Minibinder edits against the bacterial ribonuclease VapC

The target was VapC, a bacterial ribonuclease that serves as the toxin of a toxin–antitoxin pair. Its site was a largely helical surface with adjoining loops, where small hydrophobic residues lay among charged and polar ones.

Target sequence: MRFLLDTNACVDYLTGRYPKAVKRIQESSPEDLCLSSVVVAELRYGADHSARRRTNHARIDALLAEIECLDFDLRAAAAYGRVRAQLEAAGRPIGPNDMLIAAHALSRRLSVVTDNVAEFGRVRGLKVRNWRQ

Starting binder, 81 residues: MVERMLEYADELRAFAESQSGALRERLLKMLEDFLNTKDEVLAQALLYMAFQTRRTYGVEFPKDEFVREFMAKQEEEIDIL

Predicted complex (target, then binder):
């Protein structure tokens, strides 16, 4: 397991938007990819907020049939404390769910796949990949 | 709806078996999950992902009206953002 997809990377895959990102996901071995349960929570909210609620939940179910979801556990929680403290000390906040996603990736020594390189790049020690490019 | 989707299972299998590595394995798994599910909405989501995968690798949709209409409807209806 090497890469943790952020929420937008999952949406890129589901929509077929950004063909380069889609291709890289499809070329990856299934055992190399994962999601955070925080990412899945954001996707479930997106489906519940959408006009096509049932169909969008089924799309998330299809995604989870292909890609393993990791639970945000106590190790991720410990990493979160360090990430938040580091970002506050630097005066460089990122989104609250992005902090959880970044901490989860750090706790598992995973690279985050995201188009938001500017924000995730603020997290010390986090490897970040942009598969849209 | 499901019966029309099953008509393309053989075509998708032939495409998957013409591939190798992770792509082949991913496509064959999508097809297996599609064939085993009783949930028609989940079946549609799985079929969409399989056709999207095929399209990503440069294989264009057949001229079949069902596939064109199905993909267009799925792409119009995706509003998860």
């Amino acid at each position: 397991m090497r890469f943790l997809l952020d929420t937008n990377a999952c949406v890129d895959y589901l929509t077929g938007r950004y063909p380069k990102a889609v291709k890289r996901i499809q070329e990856s071995s299934p055992e190399d990819l994962c999601l955070s349960s925080v990412v899945v929570a954001e996707l479930r909210y997106g489906a519940d907020h959408s006009a096509r609620r049932r169909t969008n939940h089924a799309r998330i179910d299809a995604l989870l049939a292909e890609i393993e979801c990791l639970d945000f556990d106590l190790r991720a929680a410990a990493a979160y404390g360090r990430v938040r403290a580091q970002l506050e000390a630097a005066g460089r906040p990122i989104g609250p769910n992005d902090m959880l996603i970044a901490a989860h990736a750090l706790s598992r020594r995973l690279s985050v796949v995201t188009d938001n390189v500017a924000e995730f790049g603020r997290v010390r020690g986090l490897k970040v990949r942009n598969w849209r490019q | 709806m499901v019966e029309r989707m099953l008509e393309y299972a053989d075509e998708l299998r032939a495409f998957a078996e013409s591939q190798s590595g992770a792509l082949r394995e991913r496509l064959l798994k999508m097809l297996e999950d599609f064939l085993n599910t009783k949930d028609e909405v989940l079946a549609q989501a799985l079929l969409y992902m399989a056709f999207q995968t095929r399209r990503t690798y440069g294989v264009e949709f057949p001229k079949d009206e069902f596939v064109r209409e199905f993909m267009a409807k799925q792409e119009e209806e995706i509003d998860i953002l």

In the starting model, binder helix 2 lay near target Gln26 and Glu66, helix 3 crossed target Ala58, Ala62 and Tyr13, and helix 4 and the tail reached target Arg52, Asn56 and Arg59. All structures here were predicted, and every binding verdict was computed from their interfaces, with nothing measured. Each mutant was compared with the parent sequence, meaning the best design up to that point.

1. Met30Lys had a strongly positive predicted binding outlook. In binder helix 2, methionine had merely rested against target Glu66, whereas lysine formed a salt bridge with it. Nearby, binder Ala22 and Glu25 picked up contacts with target Glu27 and Pro30, and a hydrogen bond to the target Gln26 backbone passed from binder Arg26 to Leu23. Giving the target's carboxylate a positive partner probably accounted for the gain. This mutant became the parent sequence.

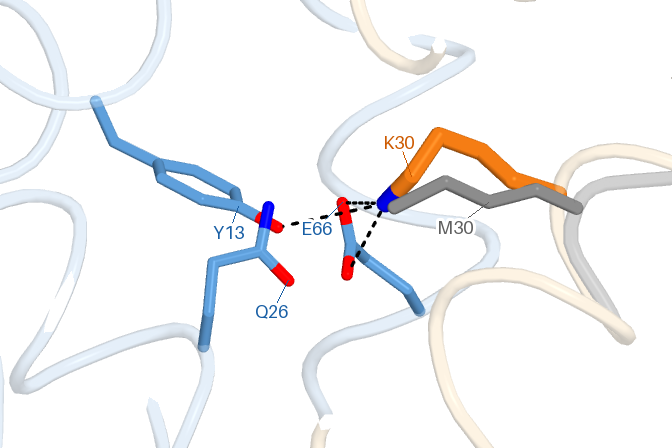
Met30Lys beside target Tyr13, Gln26 and Glu66, with the old side chain gray, the new one orange and target residues blue. Throughout, dashed lines are the polar contacts of just the one model drawn; the text counts only contacts that most of the models share.

2. Judged against the parent sequence, Leu46Phe had a far looser predicted hold on the target. The leucine, in helix 3, had sat against target Ala62. With phenylalanine the complex could not be modelled reliably, leaving no new contacts to show what the ring did. The edit was set aside.

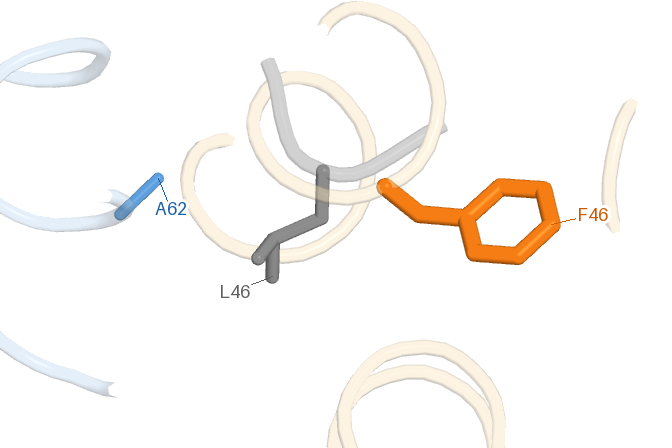
Leu46Phe near target Ala62, with the mutant laid onto the earlier design's pose.

3. Relative to the parent sequence, Arg24Lys was predicted to bind far worse. This helix 2 arginine had made no lasting contact with the target, and lysine preserved its charge, yet the mutant found no dependable placement. The contacts did not explain the loss, and arginine stayed.

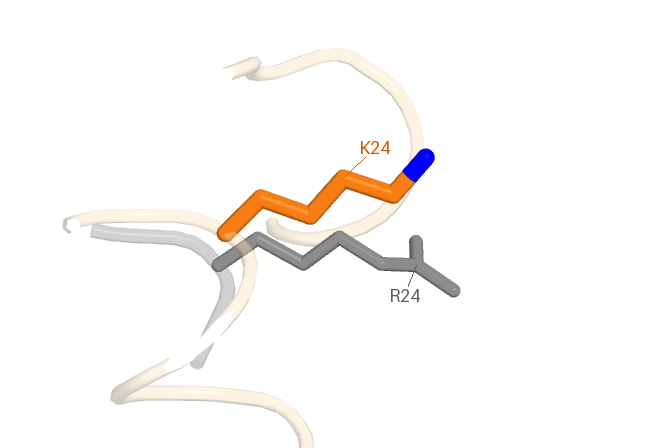
Arg24Lys, with no target residue close enough to be drawn.

4. Glu77Tyr seemed to hurt predicted binding badly. The glutamate, in helix 4, had lain against target Arg52 while its backbone hydrogen-bonded to target Arg59. The mutant's position on the target was too uncertain to interpret. Removing a negative charge from between these arginines was a plausible cause, and the edit was dropped.

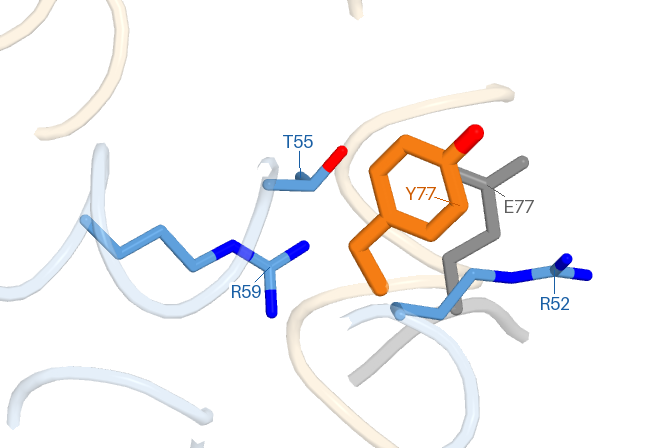
Glu77Tyr among target Arg52, Thr55 and Arg59.

5. The Lys30Trp mutant was expected to lose affinity. Tryptophan leaned on target Tyr13 and Glu66 and hydrogen-bonded to the latter, but a neutral ring could not keep the salt bridge. Binder Ala45 and Leu46 also came away from target Ala58 and Ala62. Charge pairing apparently mattered more here than added surface, so lysine was retained.

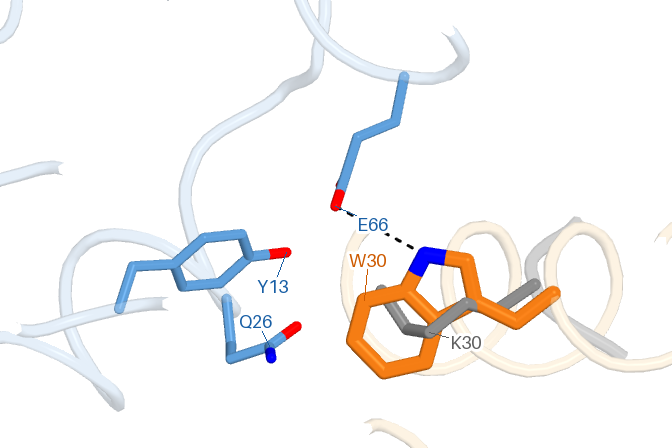
Lys30Trp beside target Tyr13, Gln26 and Glu66.

6. For Glu77Gln, the computed binding outlook was strongly negative. Glutamine nearly matched the shape of the glutamate that had lain beside target Arg52, but it gave no trustworthy complex. Since a bulky neutral residue and a similarly sized one had fared alike, the missing charge was the likeliest explanation. The parent sequence kept Glu77.

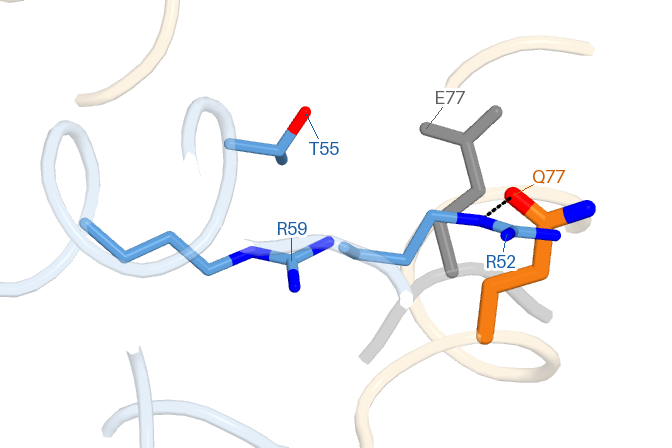
Glu77Gln among target Arg52, Thr55 and Arg59.

7. Ala22Gly/Thr56Ile/Ile78Asn had a far looser modelled grip than the parent sequence. In helix 2, glycine only grazed target Glu27 and Ser28, where alanine had rested. In helix 3, isoleucine kept target Val22 and Lys23 but lost Pro19. In the tail, asparagine gave up the isoleucine's packing against target Leu14, Thr15 and Arg59. The binder shifted, and its Lys30 lost the salt bridge to target Glu66. Reduced nonpolar contact may have loosened it, although no single edit could be blamed. None was kept.

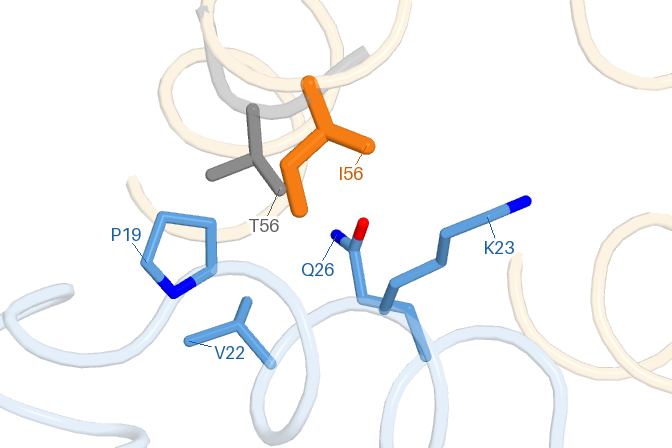
Thr56Ile near target Pro19, Val22, Lys23 and Gln26.

8. Compared with the parent sequence, Gln74Tyr was computed to bind far worse. This helix 4 glutamine had hydrogen-bonded to target Arg59 through both side chain and backbone. No reliable pose emerged with tyrosine, so the loss of the amide's bond was only a possible reason. Glutamine remained.

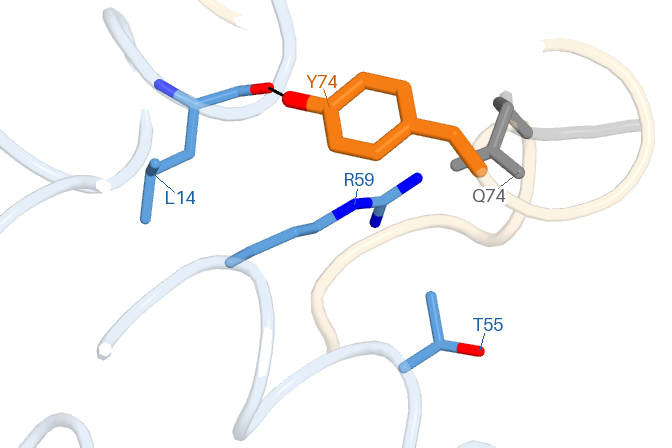
Gln74Tyr near target Leu14, Thr55 and Arg59.

9. Asp33Asn/Arg54Met/Glu75Asp appeared to help predicted binding. Binder residue 33, in helix 2, only brushed target Ala65 before and after. Binder residue 54, in helix 3, had no persistent target contact in either form, and residue 75, in helix 4, lost a faint one with target Arg17. Elsewhere, binder Lys30 gained a hydrogen bond to target Gln26 and binder Leu42 reached target Asp61, while binder Tyr48 lost its bond to the target Thr15 backbone. The benefit was presumably indirect and could not be assigned to one edit. All three entered the parent sequence.

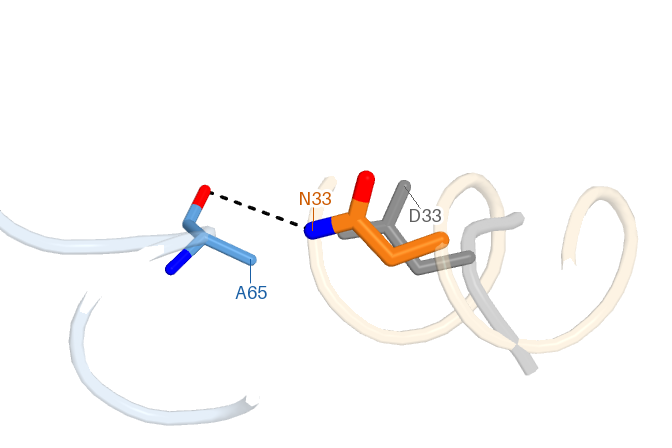
Asp33Asn near target Ala65.

10. The Leu6Lys mutant was expected to keep about the affinity of the parent sequence. Neither side chain engaged the target from this helix 1 position, which probably explained the indifference. A new contact between binder Leu81 and target Gly46 brought no evident benefit, and the edit was not adopted.

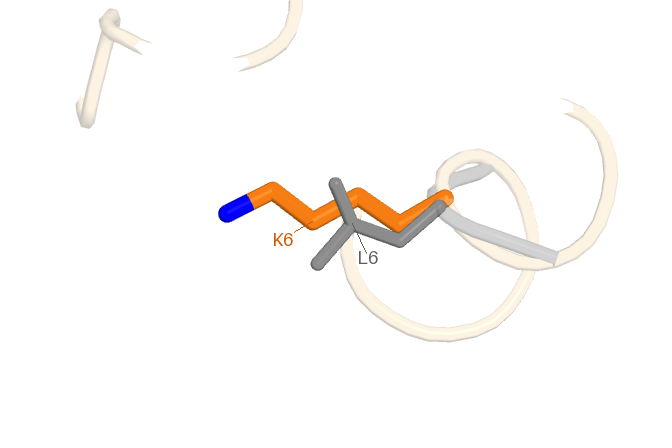
Leu6Lys, with no target residue near enough to be shown.

11. The predicted outlook for Arg26Lys/Lys29Arg/Leu81Phe was very poor. In helix 2, binder Arg26 had hydrogen-bonded to the backbone of target Ile25 and Ser28 and formed a salt bridge with Glu66. Lysine bonded to the target Gln26 and Ser28 backbone but lost the bridge, while residue 29 stayed marginal. At the binder's C terminus, phenylalanine kept target Val11 and exchanged Thr7 for Leu43 and Gly46. Binder Ala22 and Leu23 lost contacts too. Arginine's broad guanidinium group may have spanned partners that lysine could not, though that edit was not isolated. The set was discarded.

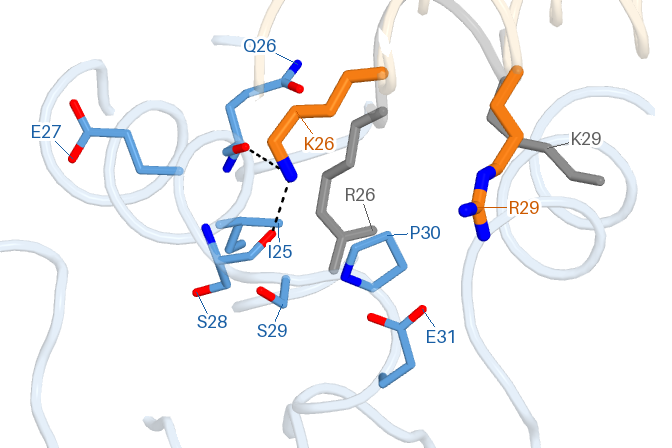
Arg26Lys and Lys29Arg beside the target stretch from Ile25 to Glu31.

12. Leu46Phe, made this time on the current parent sequence, had a firmer predicted hold. Leucine had touched only target Ala62, while the ring covered both Ala62 and Ala65. Small alanines leave room for a large hydrophobic partner, which probably outweighed the contacts lost by binder Leu23 and Val41. The same edit had fared far worse in mutant 2, before Asp33Asn/Arg54Met/Glu75Asp was present, so its value seemed to depend on the background, for reasons the contacts did not reveal. Phe46 was carried forward.

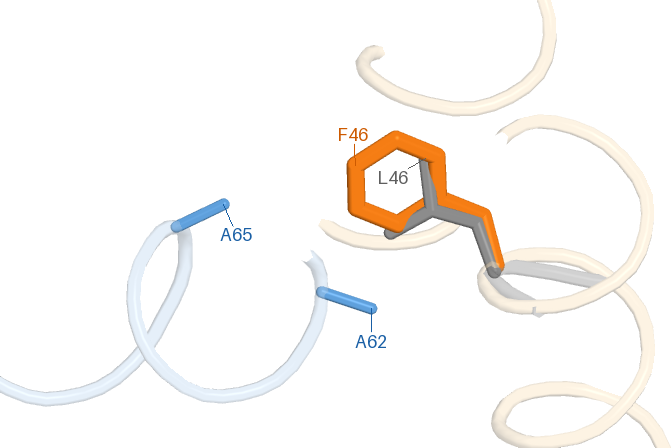
Leu46Phe beside target Ala62 and Ala65.

13. Relative to the parent sequence, Val41Leu was predicted to bind about the same. Early in helix 3, valine had touched target Arg54 and Thr55, and leucine kept only Arg54. Binder Ala45 lost target Ala58, while binder Leu23 regained its packing against target Gln26. The position seemed to tolerate either aliphatic side chain, and valine stayed.

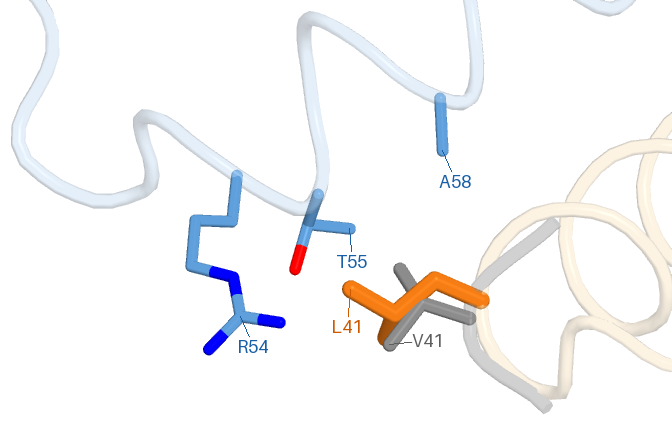
Val41Leu near target Arg54, Thr55 and Ala58.

14. Tyr57Glu seemed to harm binding in the prediction. The helix 3 tyrosine had lain across target Lys23, Gln26 and Glu27 and hydrogen-bonded to Glu27. Glutamate formed a salt bridge with target Lys23 but put a like charge near Glu27, and binder Leu23 and Lys30 lost their hydrogen bonds to target Gln26. A neutral ring evidently suited this patch of mixed charge better, and tyrosine was kept.

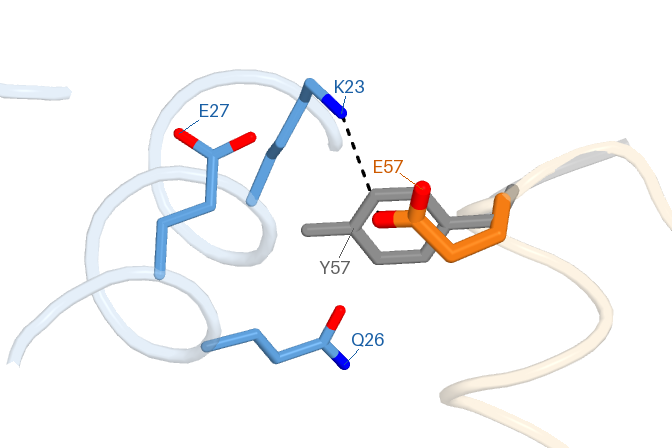
Tyr57Glu beside target Lys23, Gln26 and Glu27.

15. The Leu23Arg mutant was expected to give up affinity. In helix 2, arginine preserved the leucine's backbone-to-backbone hydrogen bond with target Gln26, made further contact with that residue and added a salt bridge to target Glu27. These apparent gains did not explain the outcome. Leucine may have been supporting the binder's own fold, and it was left in place.

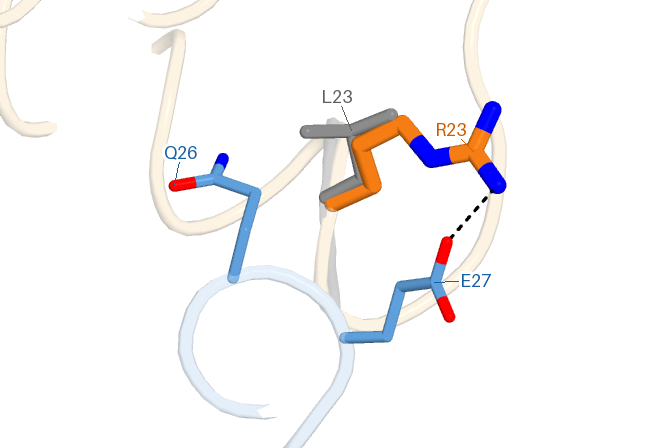
Leu23Arg beside target Gln26 and Glu27.

16. Glu76Lys had a neutral computed binding outlook. Neither residue made sustained contact with the target from this helix 4 position. Even a charge reversal was tolerated next to the sensitive binder Glu77, suggesting that the need for an acid was very local. The parent sequence was unchanged.

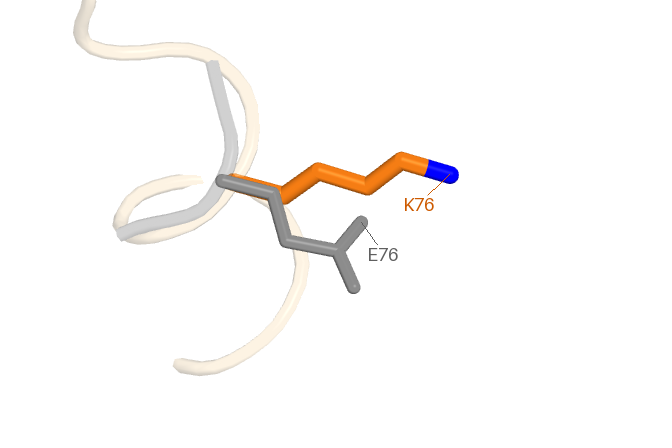
Glu76Lys, with no target residue within drawing range.

17. Judged against the parent sequence, Arg26Phe/Lys30Tyr/Gln52Glu held the target far more loosely in the model. Phenylalanine lay against target Tyr13, Ile25, Gln26 and Pro30 but could not make the arginine's hydrogen bonds to the target backbone. Tyrosine kept a hydrogen bond to target Tyr13 but not to Gln26, and neither ring could form a salt bridge with target Glu66. In helix 3, glutamate lost the glutamine's bond to the target Leu14 backbone and only skimmed Gly16. Leaving Glu66 unpaired probably contributed, in line with Lys30Trp, but the edits were not separated. None was retained.

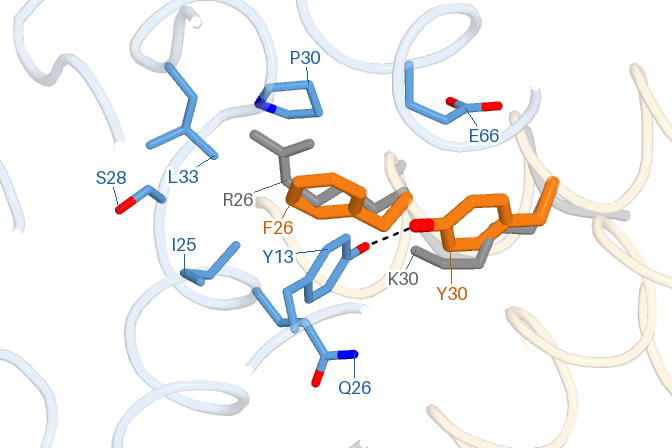
Arg26Phe and Lys30Tyr among target Tyr13, Ile25, Gln26, Ser28, Pro30, Leu33 and Glu66.

18. Against the parent sequence, Gln74Lys/Ile78Glu/Ile80Met was predicted to bind worse. Lysine lost the glutamine's hydrogen bond to target Arg59 and came only faintly into contact with Thr55. In the tail, glutamate kept target Thr15 but lost Leu14 and Arg59, and methionine moved from target Asn56 to Ala51. A weaker hold around Arg59 was a reasonable inference, though the share of each edit was unknown. These edits were also dropped.

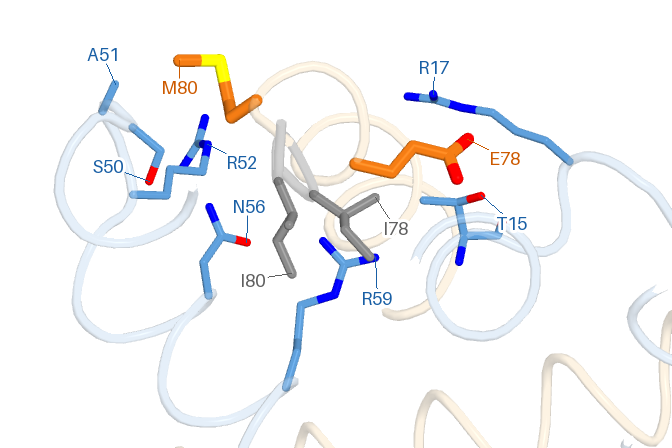
Ile80Met and Ile78Glu near target Thr15, Ala51, Asn56 and Arg59, with the old binder laid onto the new pose.

The best design overall was mutant 12, which carried Met30Lys/Asp33Asn/Leu46Phe/Arg54Met/Glu75Asp. Its interface was modelled with confidence, and it was predicted to bind far better than the starting design.

Final sequence: MVERMLEYADELRAFAESQSGALRERLLKKLENFLNTKDEVLAQAFLYMAFQTMRTYGVEFPKDEFVREFMAKQDEEIDIL

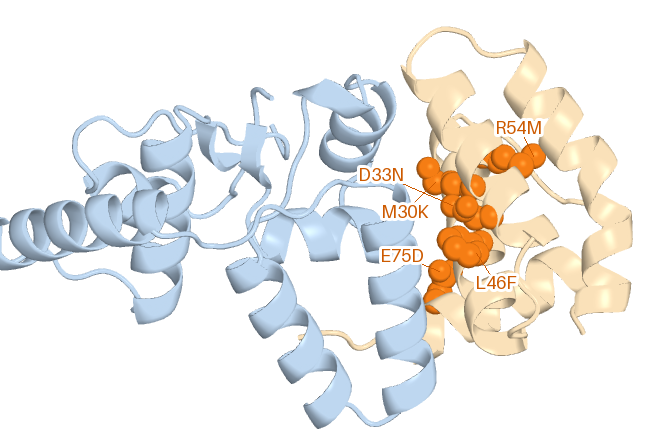
The whole final complex, with the target pale blue, the binder pale orange and side chains that differ from the start as orange spheres.

The predictions favored a binder with a hydrophobic middle flanked by complementary charges. On one side, target Glu66 was best met by binder Lys30 and Arg26, which also hydrogen-bonded to target Tyr13, Gln26 and nearby backbone. In the middle, binder Leu42, Ala45, Phe46 and Met49 covered target Ala58, Ala62, Ala65, Tyr13 and Leu14, although phenylalanine helped only alongside the edits at binder positions 33, 54 and 75. Binder Tyr57 offered a neutral, hydrogen-bonding ring to target Lys23 and Glu27. On the other side, target Arg52 and Arg59 called for an acid at binder position 77 and a glutamine at 74, with the hydrophobic Ile78 supported only by combined edits.

The predictions disfavored trading the charge at binder position 30 or 77 for a neutral side chain, placing an acid at 57, and putting lysine at 24, conservative as that edit looked. A new salt bridge was not enough in itself, as Leu23Arg and Tyr57Glu showed. Binder positions 6, 41 and 76 tolerated the edits tried, with no predicted gain.